Target, a nuclear transport factor 2 family protein from Elizabethkingia: MLDLLLHDDLLFIIPTGEVITKEQDLKNYKDRIIEIEELIPETESLNIIEDTAVITLTIVLKGKFRGNSFETQYRYIRFWKSIENELKVIGGSCIPSIALTE

Starting design, a 78-residue minibinder: EEEEEEEEDEEDAEEYRRALRRLQRRLREAGGDWKVIEKNFIEAMRLFTEARRRRNRRAQRILQQYLQKLEQKLFIHQ

A model of the two together, with the target as the first chain:
């Protein structure tokens, strides 16, 4: 499923500051040791530029890491491109963020 | 006379609401199949671009909200 939505040549920057490829992104996803209990996305902004959607969103991720509960918030930007009637993620970045709940 | 960027241009936005209702119906009839989500996303992108060229801010907002909803569905399927 996930690999069908990712462009083969995508580049992504993860919270560590590393630039990763599609292959690395899929491997990291498969190797995760985090038990995800709740994922709450909230889209912030969306712009359309020709065949590309530029989207920012915030997610709240709740789960357990080795039995210890955690809750963290990430802020994403992602670029979705329409290519031959298929929609592909061609790049993006993810940073940790402090919730602006107040 | 300055043409105001009114948030509510009911007649112009209604055209886009009808198009959106067709997309939503197609997705419901397909049982939420992700390939139809993908197709609707691409089509809504084209509608958004048209609404922007026509300076219909109400339609832009409606389509933006639909695109955001579809992206969330695609994100969760990742």
């Amino acid at each position: 499923m996930l690999d069908l939505l990712l462009h083969d040549d995508l580049l992504f920057i993860i919270p560590t500051g590393e630039v990763i490829t599609k292959e690395q992104d899929l491997k990291n996803y498969k190797d995760r040791i985090i038990e995800i209990e709740e994922l709450i996305p909230e889209t912030e902004s969306l712009n359309i530029i020709e065949d590309t959607a530029v989207i920012t969103l915030t997610i709240v991720l709740k789960g357990k890491f080795r039995g210890n509960s955690f809750e963290t918030q990430y802020r994403y930007i992602r670029f979705w491109k329409s290519i031959e009637n298929e929609l592909k993620v061609i790049g993006g970045s993810c940073i940790p963020s402090i919730a602006l709940t107040e | 006379e300055e043409e105001e960027e009114e948030e509510e241009d009911e007649e112009d936005a209604e055209e886009y609401r009808r198009a959106l209702r067709r997309l939503q119906r197609r997705l419901r009839e397909a049982g939420g199949d992700w390939k139809v989500i993908e197709k609707n996303f691409i089509e809504a992108m084209r509608l958004f671009t048209e609404a922007r060229r026509r300076r219909n801010r109400r339609a832009q907002r409606i389509l933006q909200q639909y695109l955001q909803k579809l992206e969330q569905k695609l994100f969760i399927h990742q």

The site was largely a hydrophobic strand surface, including target L46, I48, I55, W80 and L87, with target R78 supplying a positive charge. The binder covered it with helices 2 and 3 and also reached the target's N-terminal residues. All structures and outcomes here were predicted by computation, and none was measured.

## Trial 1: E71->W and F75->M

With E71->W and F75->M in helix 3, the binder's predicted hold on the target was about unchanged, so the starting design stayed. E71 had formed a salt bridge with target R78 and a hydrogen bond to target W80. Tryptophan gave those up and lay against target L46, I55 and W80, while M75 shifted to target P41 and L57. New hydrophobic contact may have offset the lost polar bonds.

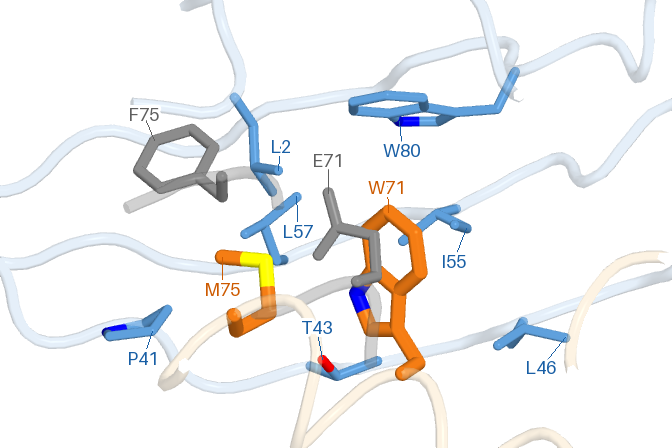
E71->W and F75->M near target L46, I55, L57 and W80, with old side chains gray, new ones orange and target residues blue. These views use one predicted model apiece and draw its polar contacts as dashes; the description keeps to bonds found in a majority of the models.

## Trial 2: E38->W and Q64->Y

Computed binding for E38->W with Q64->Y was far weaker. E38 in helix 2 and Q64 in helix 3 had hydrogen-bonded to the backbones of target L87 and L46, respectively. The variant could not be placed reliably, so crowding by the aromatic rings is only a guess.

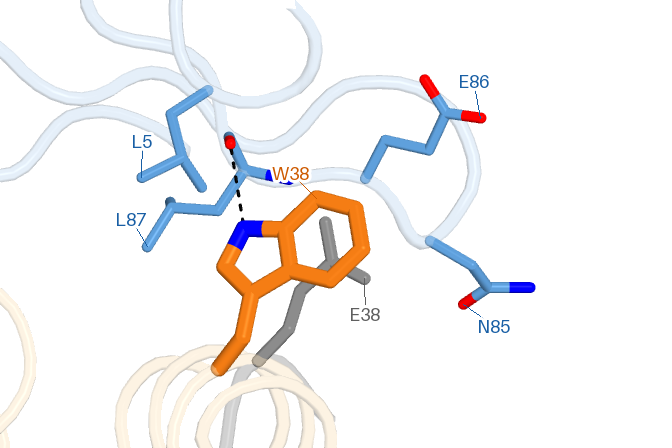
E38->W beside target L5, N85, E86 and L87.

## Trial 3: E38->R and Q72->Y

The variant with E38->R and Q72->Y was predicted to bind worse and was dropped. R38 traded the backbone hydrogen bond to target L87 for a salt bridge with target E86, which binder I42 stopped touching. Y72 reached target L39 as well as P41. These attractive-looking additions were not enough, and neither replacement can be blamed alone.

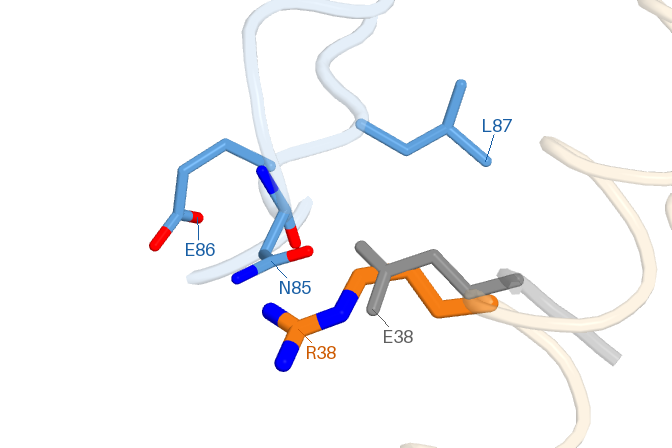
E38->R beside target N85, E86 and L87.

## Trial 4: R52->L

The predicted change in binding for R52->L was a decrease. Both side chains only grazed target I48 from helix 2, although elsewhere binder Q78 lost its hydrogen bond to target R78. The local contacts do not explain the result.

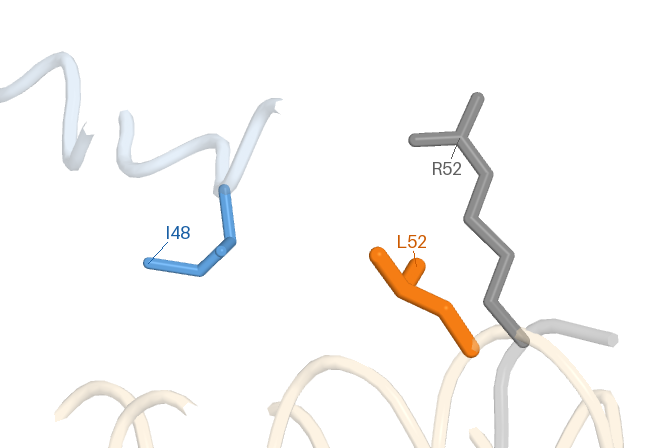
R52->L near target I48.

## Trial 5: Q64->R

The expected effect of Q64->R was stronger binding, making this the best design so far. Like glutamine, arginine rested against target L46 and hydrogen-bonded to its backbone, while binder L74 lost touch with target W80. Arginine may be a better donor to that backbone, but the contacts show no clear cause.

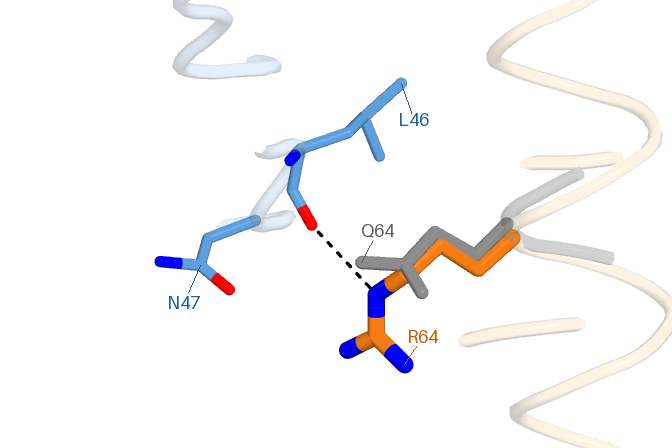
Q64->R beside target L46 and N47.

## Trial 6: R64->M

For the binder carrying R64->M, modelled association was less favorable than for the best design so far. Methionine still touched target L46 but could not donate a hydrogen bond to its backbone. Binder E71 also lost its salt bridge with target R78. This suggests that position 64 needs a donor as well as packing.

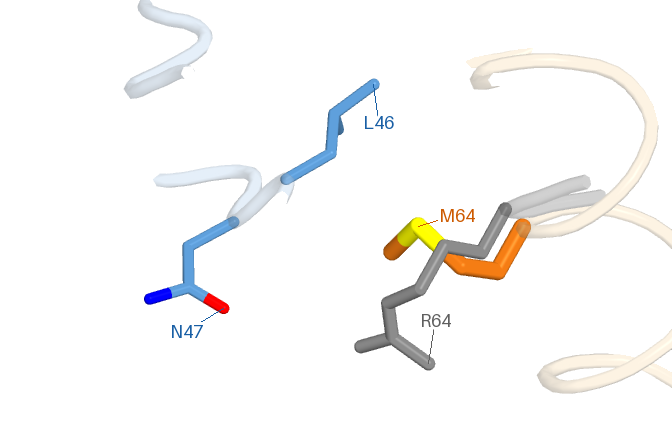
R64->M beside target L46 and N47.

## Trial 7: L67->F

In the L67->F variant, the predicted hold on the target was far weaker. Leucine, in helix 3, had sat against target L46 and I48, and phenylalanine kept only the former. Binder R64 and Q68 both lost their packing with target L46, so the larger ring probably disturbed how the helix lay on the strand.

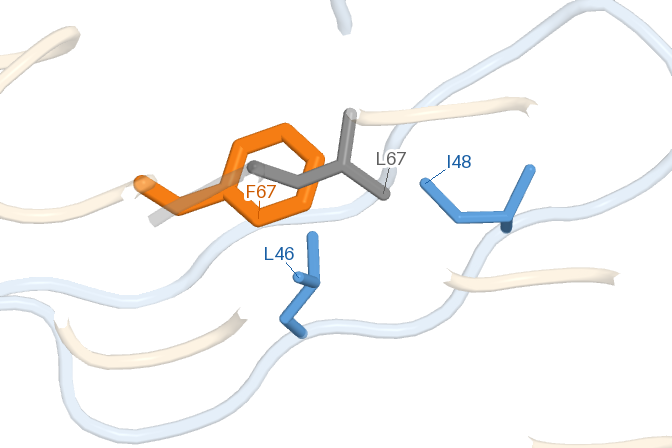
L67->F beside target L46 and I48.

## Trial 8: E38->A and E71->D

Computed binding for E38->A with E71->D was tighter, and both were carried forward. A38 kept only a nonpolar contact with target L87. D71 retained target I55 and the salt bridge with target R78, and hydrogen-bonded to target W80, whereas E71 had by then been bonding to target T43.

Binder F41 gained contact with target I55 and W80, and binder L74 regained target W80. Shorter side chains may have let the helices settle closer, though neither replacement was tested alone.

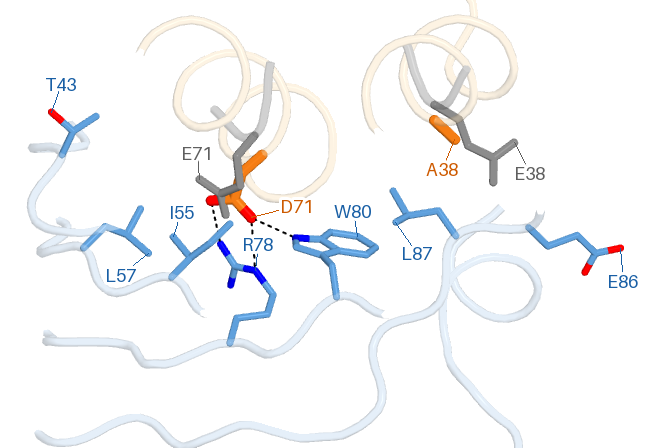
E71->D and E38->A with target I55, R78, W80, E86 and L87.

## Trial 9: M45->H

The M45->H variant was dropped, with far worse predicted binding. From helix 2, methionine had stretched across target I48, D51, T52 and A53. No dependable binding geometry emerged with histidine, whose rigid polar ring is plausibly a poor substitute for a flexible hydrophobic chain.

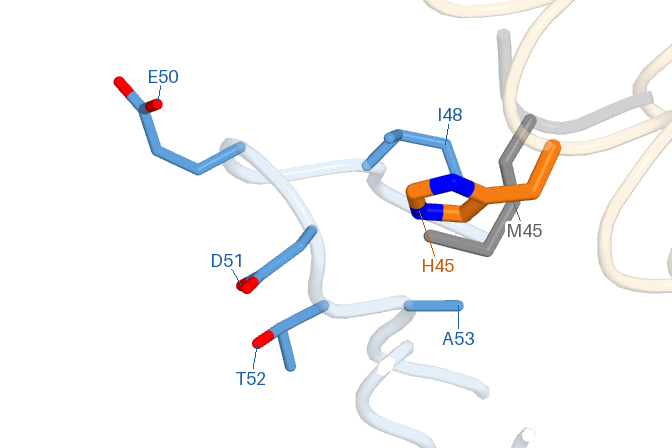
M45->H among target I48, E50, D51, T52 and A53.

## Trial 10: K39->Q

The predicted change in binding for K39->Q was essentially none, and K39 stayed. Lysine, in helix 2, had made no lasting contact, while glutamine hydrogen-bonded to target N85, including its backbone. Such bonds may gain little when they merely replace bonds to water.

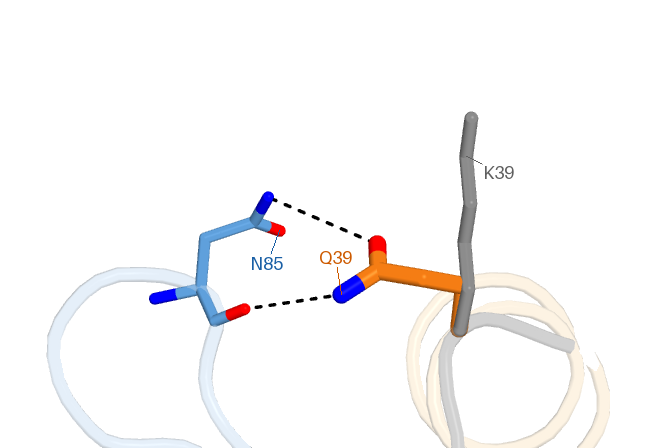
K39->Q beside target N85.

## Trial 11: F75->M

The expected effect of F75->M alone was neither stronger nor weaker binding, so it was not adopted. Phenylalanine had leaned on target I59, Y76 and R78, whereas methionine only brushed target R78. The ring's contacts apparently contributed little overall.

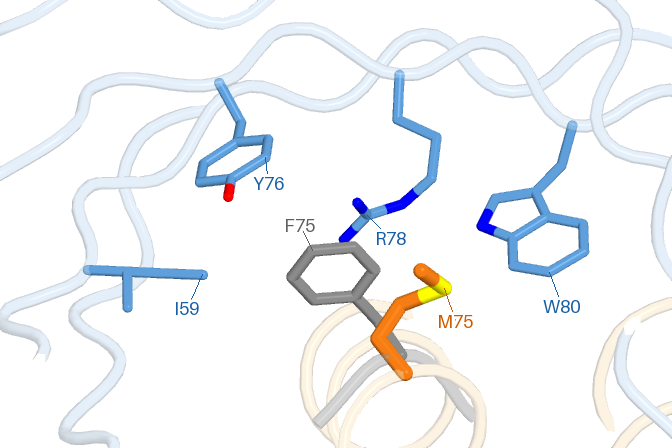
F75->M near target I59, Y76, R78 and W80.

## Trial 12: D71->F

With D71->F, modelled association was disfavored relative to the best design so far. The ring contacted target I55, L57 and W80, but sacrificed the salt bridge to target R78 and the hydrogen bond to target W80. Binder F41, R64 and Q72 also lost packing. Hydrophobic bulk seemed unable to match aspartate, even though tryptophan had roughly matched glutamate in the paired replacement of trial 1.

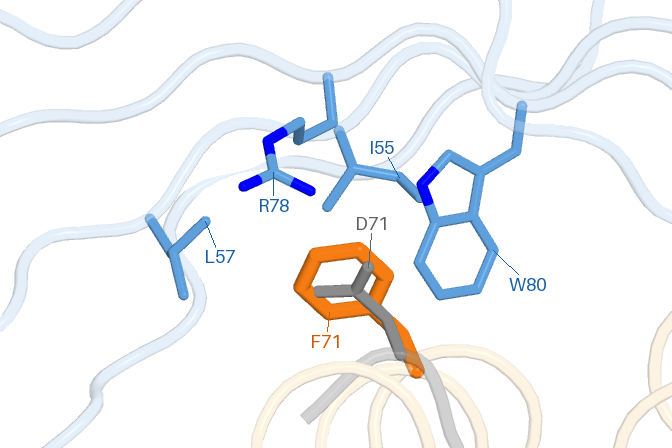
D71->F among target I55, L57, R78 and W80.

## Trial 13: A13->L, Q72->I and F75->M

With A13->L, Q72->I and F75->M, the predicted hold was stronger, and this became the best design so far. Position 13, in helix 1, made no stable target contact before or after. I72 offered a more hydrophobic partner to target P41, and M75 now lay against target L57 and I59. Since F75->M alone had been neutral, the gain presumably required at least one of the other replacements.

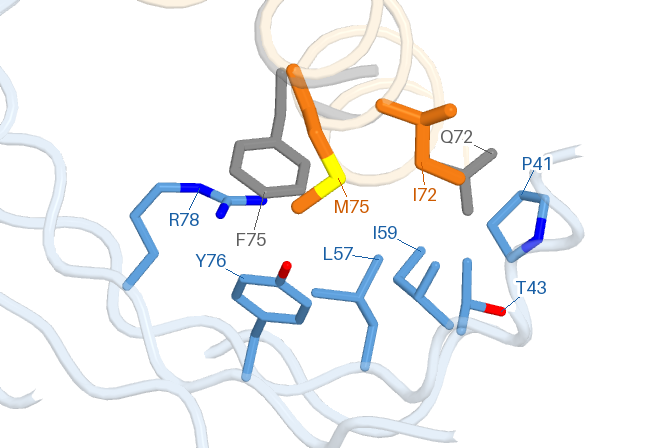
F75->M and Q72->I near target P41, L57, I59, Y76 and R78.

## Trial 14: I72->L, L74->M and M75->N

Computed binding for I72->L, L74->M and M75->N was weaker. L72 added contact with target T43 and M74 with target L87, but N75 left target L57 and I59. Binder I76 joined the interface while binder H77 lost target M1. A polar residue facing a hydrophobic patch is a plausible cause, though it was not isolated.

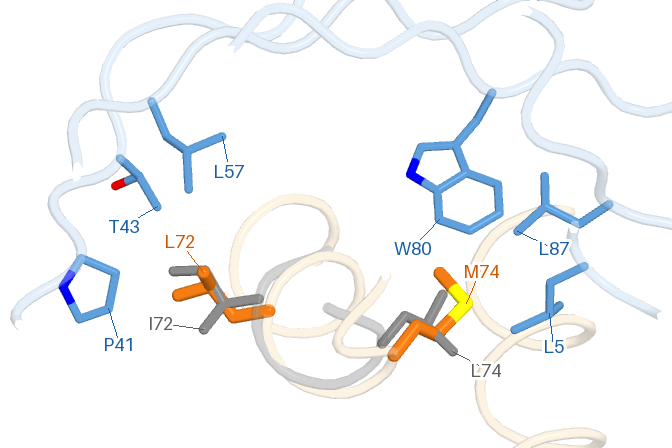
I72->L and L74->M near target P41, T43, W80 and L87.

## Trial 15: I42->M, L67->H and D71->A

The variant with I42->M, L67->H and D71->A was predicted to bind far worse and was discarded. M42 kept isoleucine's neighbors, target S82, N85, E86 and L87. H67 put a polar ring against target L46 and I48, and A71 could no longer form polar bonds with target R78 or W80. Either of those last changes could have been costly.

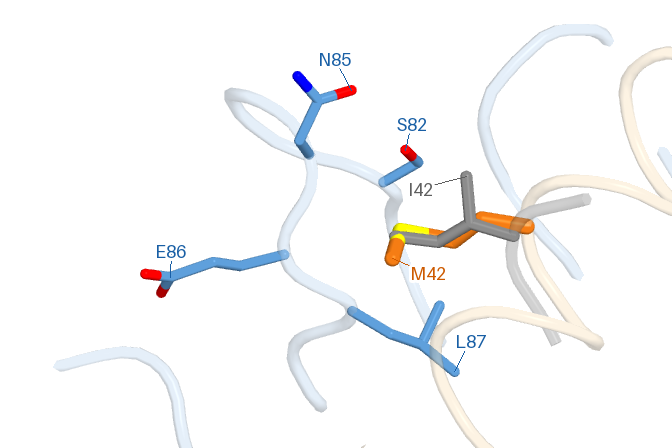
I42->M beside target S82, N85, E86 and L87.

## Trial 16: F48->M and L67->F

The predicted change in binding for F48->M with L67->F was a large decrease. M48, in helix 2, still met target I48. F67 touched both target L46 and I48 this time, but binder R64 lost its backbone hydrogen bond and binder Q68 again left target L46. As in trial 7, the ring appeared to unsettle its neighbors.

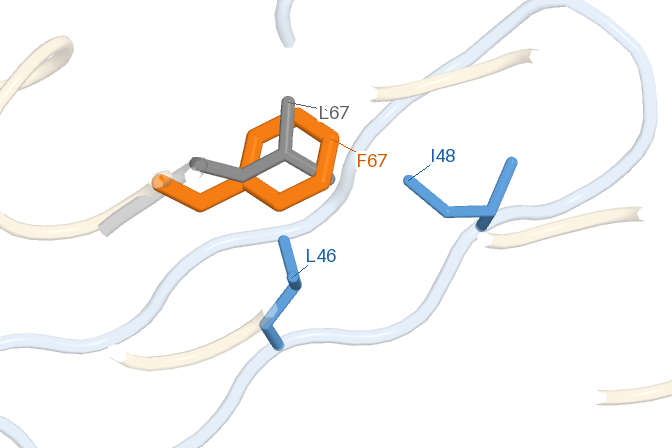
L67->F with target L46 and I48.

## Trial 17: F48->Y, L67->H and Q78->Y

The expected effect of F48->Y, L67->H and Q78->Y was far weaker binding. Y48 added contact with target L46, which H67 also touched, and the terminal Y78 gained packing with target Y29 and a hydrogen bond to target D25. However, binder R64 lost its hydrogen bond to target L46, and binder Q68 its contact there. That pattern points toward position 67 without proving it responsible.

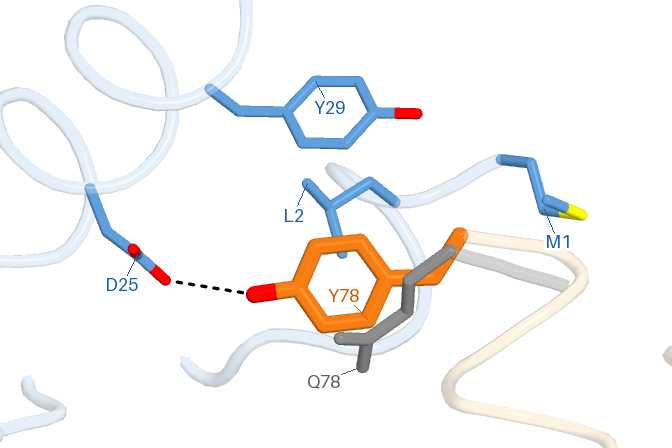
Q78->Y near target M1, L2, D25 and Y29.

## Trial 18: F41->L, R52->Q and L74->I

For the binder carrying F41->L, R52->Q and L74->I, modelled association was strongly disfavored. F41 had spanned target A53, I55, W80 and L87, R52 by then hydrogen-bonded to the backbone of target I48, and L74 touched target W80. The variant had no trustworthy placement, so the cause remained unclear.

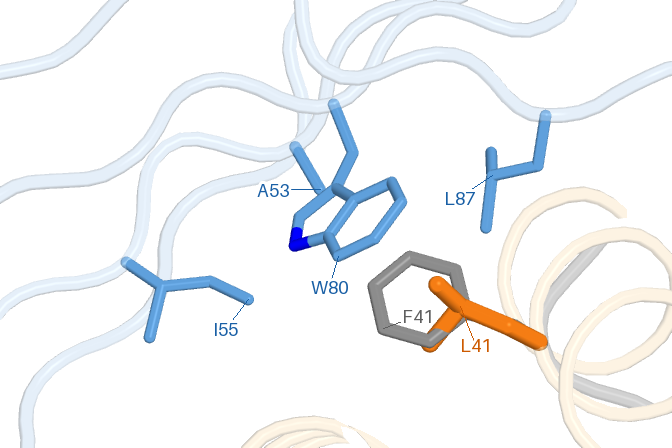
F41->L among target A53, I55, W80 and L87.

## Trial 19: D71->Q

In the D71->Q variant, the predicted hold was weaker. Glutamine touched target I55 and W80 but made neither the salt bridge nor the hydrogen bond, and binder F41 lost those same target residues. Both the charge and the short reach of aspartate probably mattered.

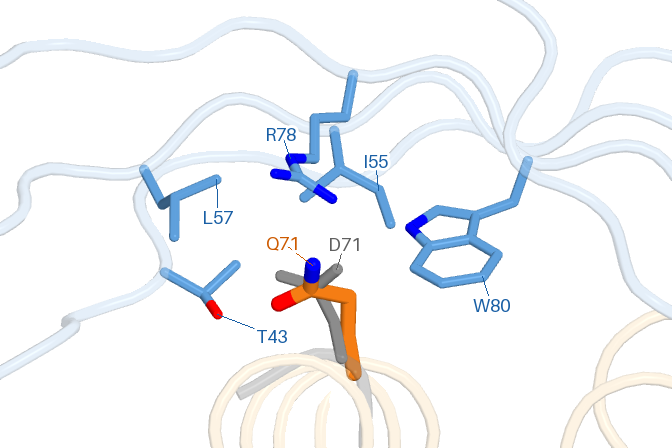
D71->Q near target T43, I55, L57, R78 and W80.

## The final design

The best design overall came from trial 13 and carried A13->L, E38->A, Q64->R, E71->D, Q72->I and F75->M. It was predicted to bind far better than the start, with a confidently modelled interface.

Final sequence: EEEEEEEEDEEDLEEYRRALRRLQRRLREAGGDWKVIAKNFIEAMRLFTEARRRRNRRAQRILRQYLQKLDIKLMIHQ

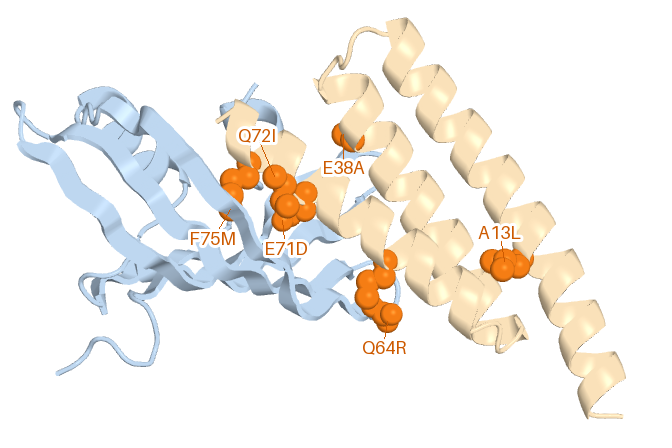
The final complex, with the target pale blue, the binder pale orange and side chains that differ from the start as orange spheres.

## What this target wants

The predictions favored a hydrophobic face on binder helix 2, with F41 against target I55 and W80, I42 by target L87, and M45 and F48 against target I48. Of these, only M45 was tested alone. On helix 3, they favored leucine at 67 against target L46, arginine at 64 bonding to that residue's backbone, and a short acid at 71 pairing with target R78 and W80. Alanine at 38 and hydrophobic residues at 13, 72 and 75 were favored only as parts of combinations.

The predictions argued against rings at binder position 67, histidine at 45, leucine at 52, a side chain with no donor at 64, and uncharged replacements for D71. Added contacts often brought no predicted gain, especially when the existing fit around target L46 or W80 was disturbed.